The target was a protein from Methylococcaceae annotated as part of a plasmid stabilization system. Its site spanned a largely charged helical face and the nearby N-terminal strand, and the binder was an antibody Fv.

Target sequence: MKFYFHPQAREELEQAIQFYKSQQAGLEKRFLEAVDDAITRVCRNPLIYRKIDESARKCRLLHFPYAVIFRLASEQIEIVAIMHIRRQPDYWKNRK

Starting Fv: VH: EVQLVESGGGLVQPGGSLRLSCAASEFSFEYYGMSWVRQAPGKGLEWVSVITVKGKTYYADSVKGRFTISRDNSKNTLYLQMNSLRAEDTGVYYCARNLSTILKYWGQGTLVTVSS VL: DIQMTQSPSSLSASVGDRVTITCQASQDVGTNVNWYQQKPGKAPKLLIFDAKWLKTGVPSRFSASGSGTDFTFTISSLQPEDIATYYCHQSNSIPRTFGQGTRLEIK

The predicted pose of the binder on its target:
């Protein structure tokens, strides 16, 4: 199944990449692998992830305190947020 | 799961041309850089070329000026145009999907034989 | 160009043995070294990236370490399915370069 990023989700990804790069050289690559793994799992079987509101679902990353927030739309996955788990749980809700 | 399927290999005489294709499926092709890597029979892996998400291209010195990497995001397809082929270009050609500079997923390969 | 020199070129070991493969870069590559496994007749697979991180799903018996010019790859307890050729790869500089490979066999 194909996916696309909401622009603000892409910004969150870039910010997290820069954060981990600043913490340790190479750590951003491990983070990217965890994100890619999560997106791959979501695209393979999106319906195993329970809804967290009317349409959105959540997939946790391995090893990092982030989740992929996504919606299933038509025949594609919309990546709504790359959310740090300590953020307000619904800050992304109005992203279209 | 991520799928990469190469095609277009075959037997060609020195000085000839081939165009390899790599059909991508089960992922969003436009978000990933793509690479070509080759392997001569009984030999090790040799990096050939990469095309970035933004379309920037880089080549190994051994193929520069003869090979052209390209992509068509609307068809989810990576290409390698190989001109002025030489015997030392013989080998299995793999496409790979990048994660940053890492070759995370690989196709099954297609054989190119350059022989008189 | 950065040369990657692997040792040994081939290796025979028994199930349960600890196996170590080394790779030396001709120039400092930081942590930009990846390790690939290629089973006979198959495409390579990524095992380890950025000198030490296992790709998701790779068994924990695989590990690696190093930075700069000296890198090691280890199988802590060799299994029959580990028969393959192993390659190190530097992704610090263009052109990217592979080691010549280490062919691993089971006695």
């Amino acid at each position: 199944m194909k996916f696309y990023f909401h622009p603000q989700a892409r910004e969150e990804l870039e910010q997290a990449i820069q954060f981990y790069k600043s913490q340790q050289a190479g750590l951003e690559k491990r983070f990217l692998e965890a994100v890619d793994d999560a997106i791959t799992r979501v695209c393979r079987n999106p319906l195993i992830y329970r809804k967290i509101d009317e349409s959105a679902r959540k997939c946790r990353l391995l090893h990092f305190p982030y989740a992929v927030i996504f919606r299933l739309a038509s025949e594609q996955i919309e990546i709504v947020a790359i959310m740090h788990i300590r953020r307000q749980p619904d800050y992304w809700k109005n992203r279209k | 799961e991520v799928q990469l399927v190469e095609s277009g290999g075959g037997l060609v005489q020195p000085g000839g041309s081939l165009r390899l294709s790599c059909a991508a499926s089960e992922f969003s092709f436009e978000y990933y850089g793509m690479s070509w890597v080759r392997q001569a029979p009984g030999k090790g892996l040799e990096w050939v070329s990469v095309i970035t998400v933004k379309g920037k291209t880089y080549y190994a010195d051994s193929v520069k000026g003869r090979f052209t990497i390209s992509r068509d995001n609307s068809k989810n397809t990576l290409y390698l145009q190989m001109n002025s082929l030489r015997a030392e270009d013989t080998g299995v050609y793999y496409c790979a999907r990048n994660l940053s500079t890492i070759l995370k997923y690989w196709g099954q390969g297609t054989l190119v034989t350059v022989s008189s | 160009d950065i040369q990657m020199t692997q040792s040994p070129s081939s290796l025979s070991a028994s199930v349960g043995d600890r196996v170590t493969i080394t790779c030396q870069a001709s120039q400092d590559v930081g942590t930009n070294v990846n390790w690939y496994q290629q089973k006979p007749g198959k495409a390579p697979k990524l095992l380890i990236f950025d000198a030490k991180w296992l790709k998701t799903g790779v068994p924990s018996r695989f590990s690696a370490s190093g930075s700069g010019t000296d890198f090691t790859f280890t199988i802590s307890s060799l299994q029959p399915e580990d028969i393959a050729t192993y390659y190190c790869h530097q992704s610090n500089s263009i052109p990217r370069t592979f080691g010549q490979g280490t062919r691993l066999e089971i006695k």

All structures, and all gains or losses in binding, came from computation rather than experiment. Antibody residues are marked heavy or light and numbered sequentially along each chain; unmarked residues are the target's. Each candidate was compared with the parent sequence, meaning the best design up to that point.

The first candidate combined heavy p.Tyr31Leu in CDR-H1 with heavy p.Leu99Phe in CDR-H3, and it was predicted to be highly deleterious. Heavy Tyr31 had rested against the target's Phe3, Tyr4, Phe5 and Arg10 and hydrogen-bonded to the Phe5 backbone, while heavy Leu99 had lain against Leu32, Glu33 and Asp36. The new complex could not be modelled reliably, so neither replacement could be singled out.

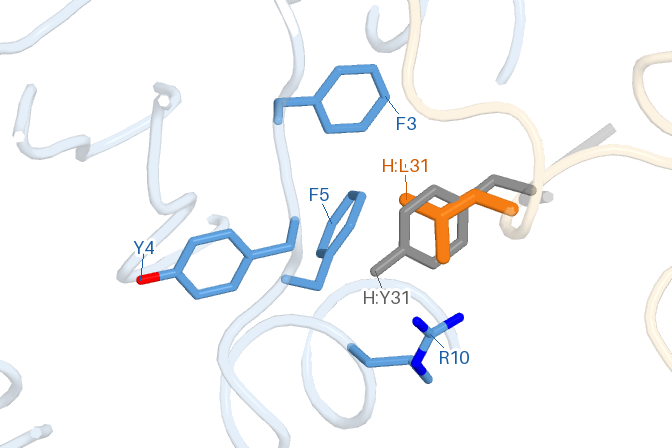
Heavy p.Tyr31Leu, with the old side chain in gray, the new one in orange, and target Phe3, Tyr4, Phe5 and Arg10 in blue. Here and below, any dashes link polar atoms that lie close in one sampled model; the discussion ignores those that don't recur across predictions.

Light p.Asp50Leu, in CDR-L2, underperformed in silico. The aspartate had touched the target's Gly26 and formed a salt bridge with Lys29. Leucine still met Lys29 but could not pair with its charge, which probably explained the loss.

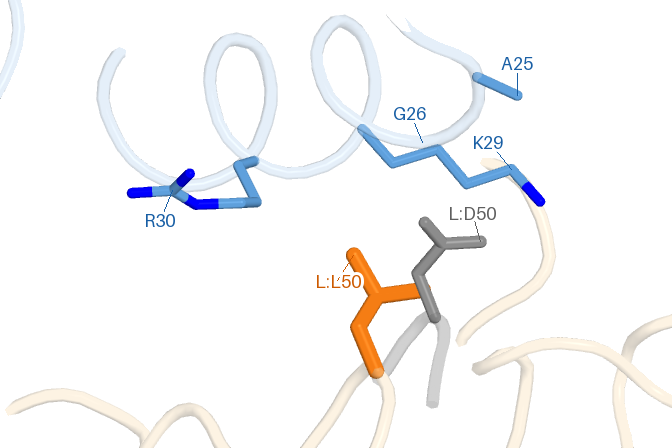
Light p.Asp50Leu beside target Ala25, Gly26, Lys29 and Arg30.

Together, heavy p.Leu99Phe and p.Thr101Glu in CDR-H3 were predicted to destabilize the complex. Phenylalanine kept the leucine's contact with the target's Leu32 but lost Glu33 and Asp36, suggesting that a rigid ring fitted the helix less well. The threonine had only grazed Lys29, and glutamate found no lasting partner despite its complementary charge.

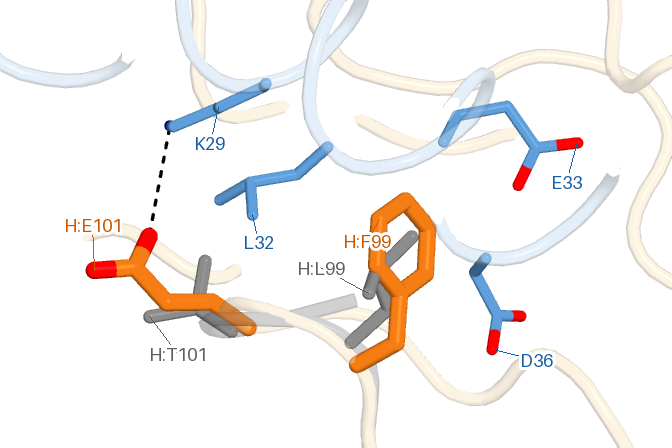
Heavy p.Leu99Phe and p.Thr101Glu with target Lys29, Leu32, Glu33 and Asp36.

Pairing heavy p.Phe27Glu in CDR-H1 with light p.Thr31Val in CDR-L1 was predicted to be very harmful. The original residues had merely brushed the target's Lys2 and Ala25, respectively, and the candidate gave no trustworthy binding geometry. Such marginal contacts did not explain the result, though the phenylalanine may have supported its own loop.

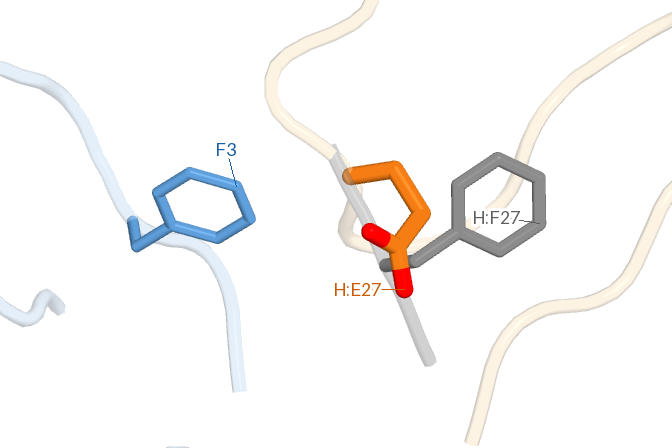
Heavy p.Phe27Glu near target Phe3.

With light p.Ser91Asp in CDR-L3, the next candidate outperformed the parent sequence in silico. Serine had made no persistent target contact, whereas aspartate formed a salt bridge with Lys29. That charge pairing apparently outweighed a lost contact between light Thr56 and Asp37, and this candidate became the parent sequence.

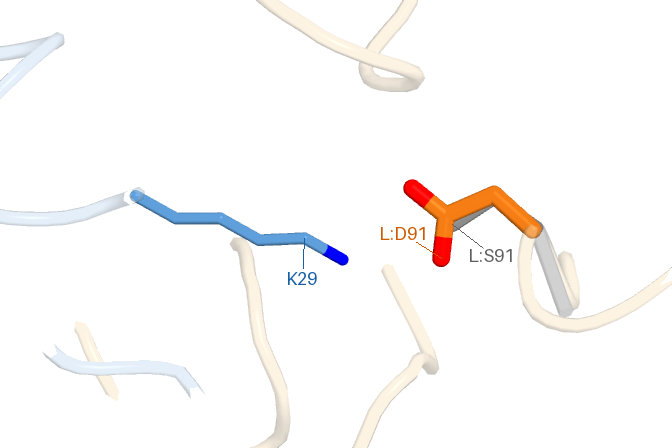
Light p.Ser91Asp and target Lys29.

Heavy p.Leu99Tyr, together with light p.Asp50Ser and p.Trp53Phe in CDR-L2, was predicted to destabilize the complex severely. Tyrosine retained the target's Leu32 and Asp36 but lost Glu33. Serine hardly reached Gly26 and Lys29, which the aspartate had lain against, while phenylalanine kept the tryptophan's contact with Arg30. Looser packing in both chains may have contributed.

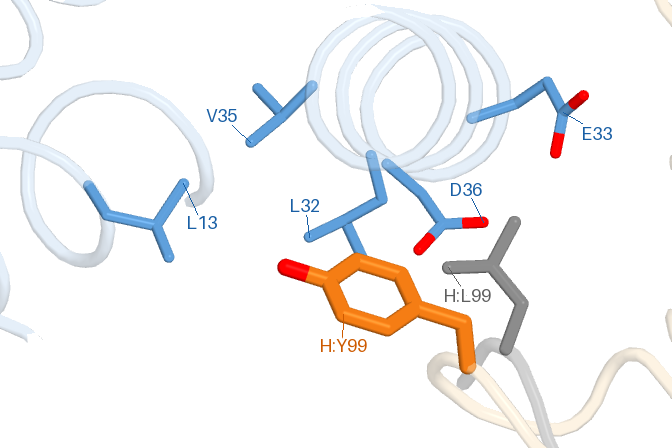
Heavy p.Leu99Tyr among target Leu13, Leu32, Glu33, Val35 and Asp36.

On its own, heavy p.Tyr31Gln was predicted to be roughly neutral. Glutamine kept contact with the target's Phe3 but gave up Tyr4 and Phe5, including the backbone hydrogen bond. New hydrogen bonds, from the glutamine to Arg10 and from heavy Asn76 to Lys2, perhaps compensated. The replacement was not retained.

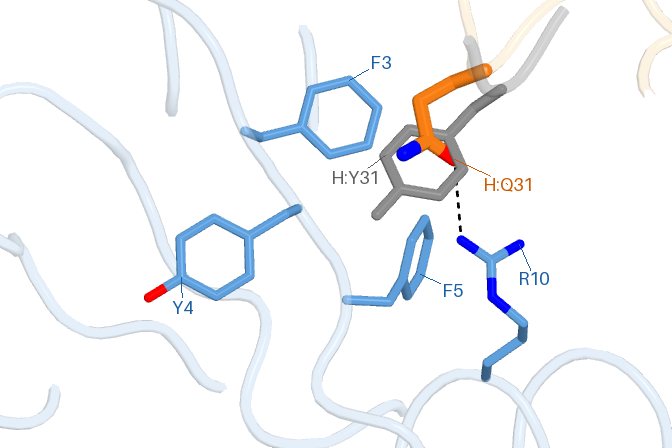
Heavy p.Tyr31Gln with target Phe3, Tyr4, Phe5 and Arg10.

A candidate carrying heavy p.Tyr31Trp and, in CDR-H3, heavy p.Arg97Pro underperformed in silico. Tryptophan met the target's Phe5 and Arg10 but lost Phe3, Tyr4 and the backbone hydrogen bond. Proline abolished the arginine's salt bridge with Asp36. Heavy Tyr105 gained hydrogen bonds to Asp36 and Thr40, apparently too little to offset these losses.

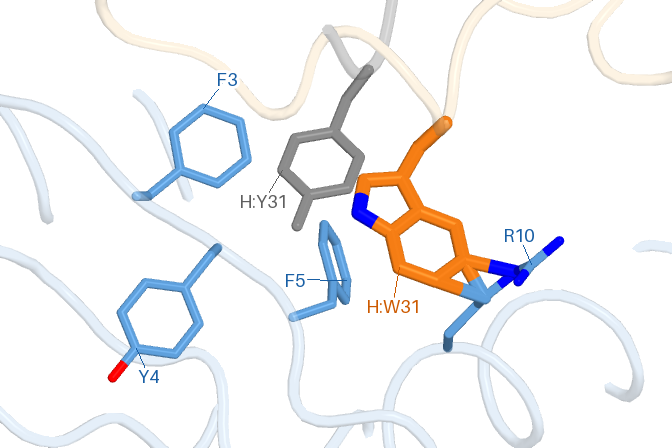
Heavy p.Tyr31Trp against target Phe3, Tyr4, Phe5 and Arg10.

Heavy p.Ser28Tyr in CDR-H1, heavy p.Ser100Tyr in CDR-H3 and light p.Asn32Lys in CDR-L1 were jointly predicted to be deleterious. Heavy Tyr28 traded the serine's hydrogen bond to the Phe3 backbone for one to the target's Gln76, and spread over Lys2, Phe3 and Tyr4. Heavy Tyr100 bonded to Lys21 and lay against Glu28, Lys29 and Leu32, where serine had made little contact. However, light Lys32 lost the asparagine's hydrogen bond to Lys29 and placed like charges near each other, a plausible cost. Heavy Tyr32 also let go of Phe3 and Asp36.

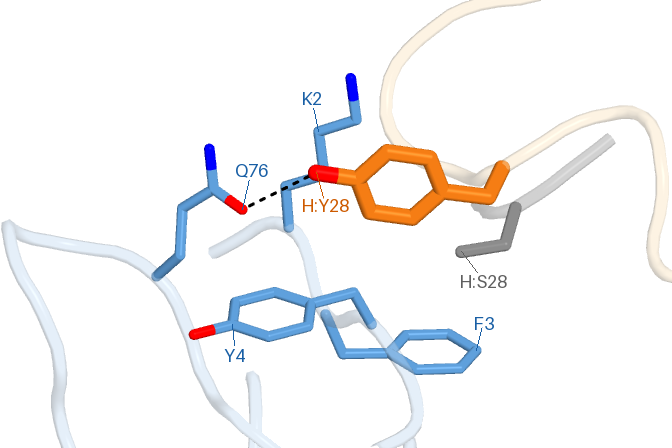
Heavy p.Ser28Tyr with target Lys2, Phe3, Tyr4 and Gln76, the old binder superimposed on the new pose.

Combining heavy p.Ser28Tyr with light p.Trp53Tyr and, in CDR-L3, light p.Asn92Lys was predicted to be beneficial. Heavy Tyr28 again covered the target's Lys2, Phe3 and Tyr4 and hydrogen-bonded to Gln76. Light Tyr53 preserved the contact with Arg30, and light position 92 had no steady partner before or after. Heavy Tyr105 took over from heavy Tyr32 in bonding to Asp36. Broader coverage of the strand was a plausible cause, though no replacement was isolated, and all three entered the parent sequence.

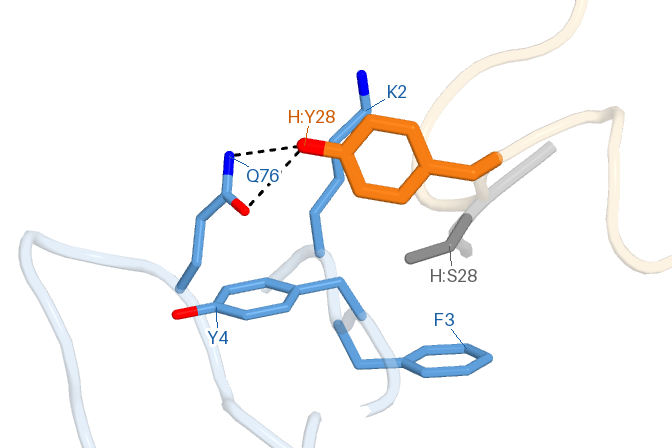
Heavy p.Ser28Tyr alongside target Lys2, Phe3, Tyr4 and Gln76.

In this new background, heavy p.Tyr31Gln was predicted to be harmful. Glutamine touched the target's Phe5 and Arg10 but lost Phe3, Tyr4 and the backbone hydrogen bond. The compensating bonds seen earlier did not appear, which may explain why the same replacement fared differently.

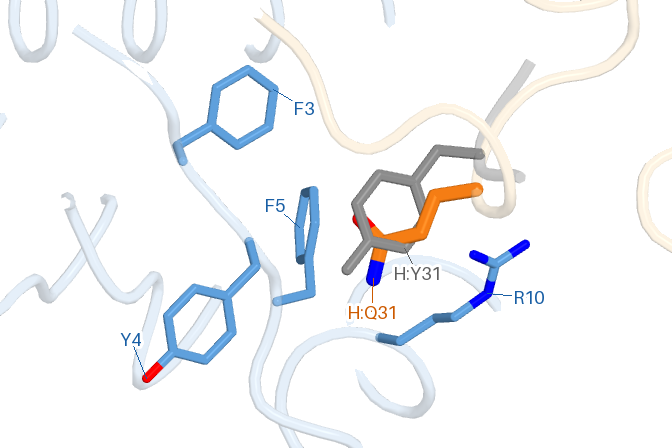
Heavy p.Tyr31Gln near target Phe3, Tyr4, Phe5 and Arg10.

Heavy p.Glu26Thr in CDR-H1 with light p.Lys55Arg in CDR-L2 was predicted to stabilize the complex. Before and after, the heavy position only skimmed the target's Met1 and Lys2, and the light position only skimmed Glu33. Elsewhere, light Tyr53 gained a hydrogen bond to Arg30, while heavy Glu1 lost a salt bridge with Arg44. These contacts offered no clear explanation, but both replacements were carried forward.

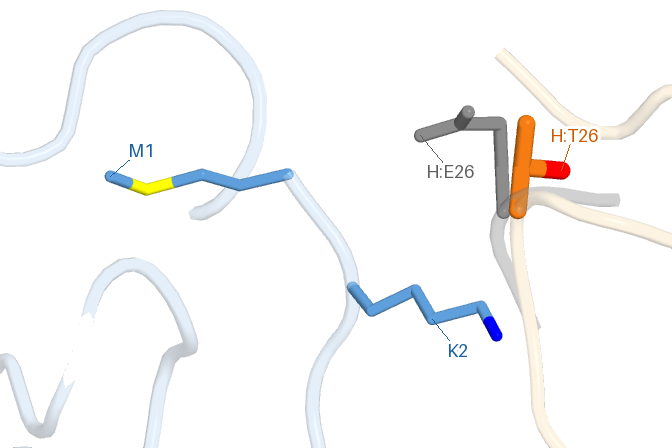
Heavy p.Glu26Thr beside target Met1 and Lys2.

Light p.Thr56Arg, in CDR-L2, was predicted to be harmless but no real gain. Threonine had hydrogen-bonded to the target's Glu33 through both backbone and side chain. Arginine instead reached Leu62 and formed a salt bridge with Asp37, seemingly an even trade. The parent sequence kept threonine.

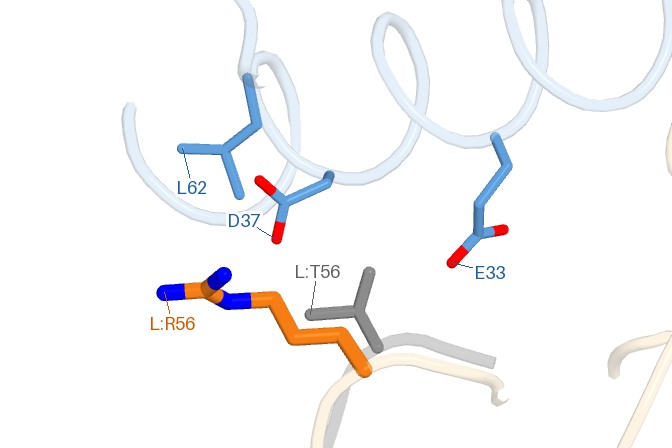
Light p.Thr56Arg with target Glu33, Asp37 and Leu62.

The candidate with heavy p.Tyr32His in CDR-H1 and heavy p.Arg97Met underperformed by a wide margin in silico. Histidine lost the tyrosine's contact with the target's Phe3, and uncharged methionine could not keep the salt bridge with Asp36. Heavy Tyr28 also lost Lys2 and its bond to Gln76, and heavy Tyr31 lost Tyr4, suggesting a wider loosening along the strand.

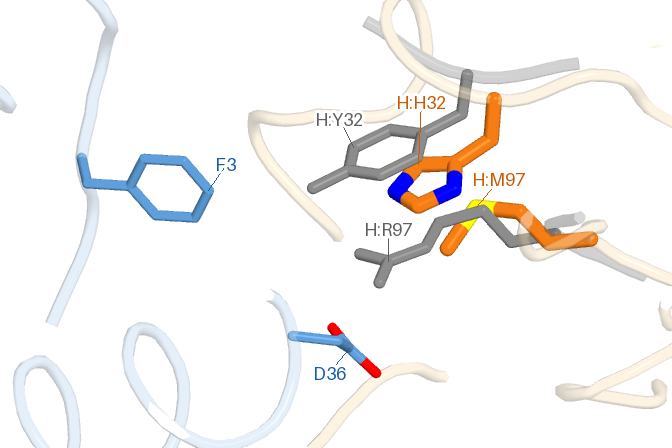
Heavy p.Arg97Met and p.Tyr32His with target Phe3 and Asp36.

Heavy p.Leu99Pro, light p.Tyr53Phe and light p.Arg55Ile together were predicted to be strongly deleterious. Proline kept only a faint touch on the target's Leu32, abandoning Glu33 and Asp36. Phenylalanine stayed against Arg30 but lacked the hydroxyl for a hydrogen bond. Isoleucine lay more closely against Glu33, while neighboring light Thr56 lost its hydrogen bonds to that residue. Any of these changes could have contributed.

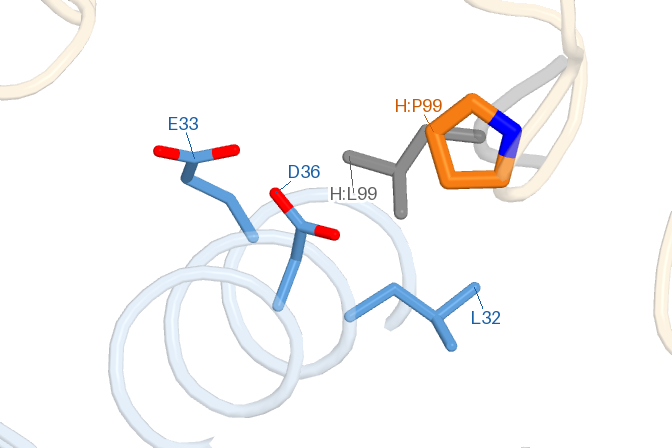
Heavy p.Leu99Pro facing target Leu32, Glu33 and Asp36.

Heavy p.Arg97Gly alone was predicted to destabilize the complex greatly. The salt bridge with the target's Asp36 vanished, and heavy Tyr28 and Tyr31 lost the same contacts as in the methionine candidate. New hydrogen bonds from heavy Tyr32 to Asp36 and heavy Thr101 to Lys29 did not make up for this. The arginine therefore seemed both to pair with the helix and to help position CDR-H1.

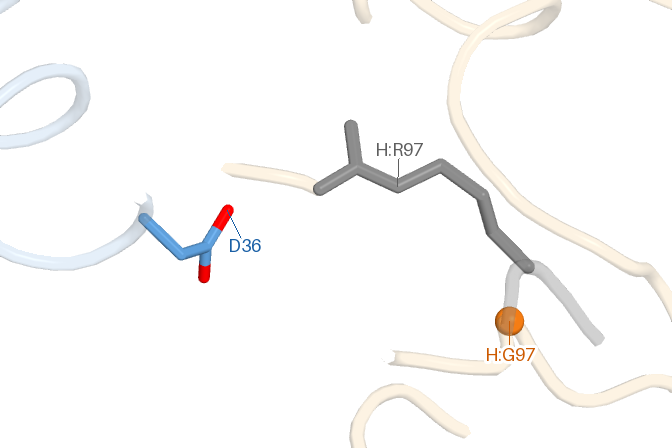
Heavy p.Arg97Gly and target Asp36.

The best design overall carried heavy p.Glu26Thr and p.Ser28Tyr with light p.Trp53Tyr, p.Lys55Arg, p.Ser91Asp and p.Asn92Lys. It far outperformed the starting Fv in silico, and its interface was modelled with confidence.

Final Fv: VH: EVQLVESGGGLVQPGGSLRLSCAASTFYFEYYGMSWVRQAPGKGLEWVSVITVKGKTYYADSVKGRFTISRDNSKNTLYLQMNSLRAEDTGVYYCARNLSTILKYWGQGTLVTVSS VL: DIQMTQSPSSLSASVGDRVTITCQASQDVGTNVNWYQQKPGKAPKLLIFDAKYLRTGVPSRFSASGSGTDFTFTISSLQPEDIATYYCHQDKSIPRTFGQGTRLEIK

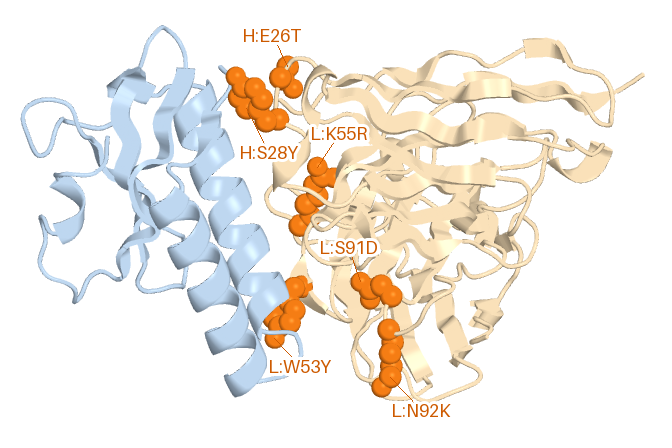
The whole final complex, with the target in pale blue, the binder in pale orange, and side chains that differ from the start as orange spheres.

Overall, the predictions favored matching the charges along the target's helix. Lys29 was best served by acidic or polar partners at light Asp91, Asp50 and Asn32, and the acidic Glu33 and Asp36 by basic ones, with heavy Arg97 pairing with Asp36 and heavy Lys104 with both. Leucine at heavy 99 fitted against Leu32, Glu33 and Asp36, light Phe49 and Tyr53 covered Arg30, and light 56 accepted threonine or arginine. Along the strand, the favored design placed tyrosines at heavy 28, 31 and 32, combining broad ring contact with hydrogen bonds.

The predictions argued most directly against removing heavy Arg97 or light Asp50. They also disfavored aromatics or proline at heavy 99, lysine at light 32 and glutamate at heavy 27, although those replacements were only tried alongside others.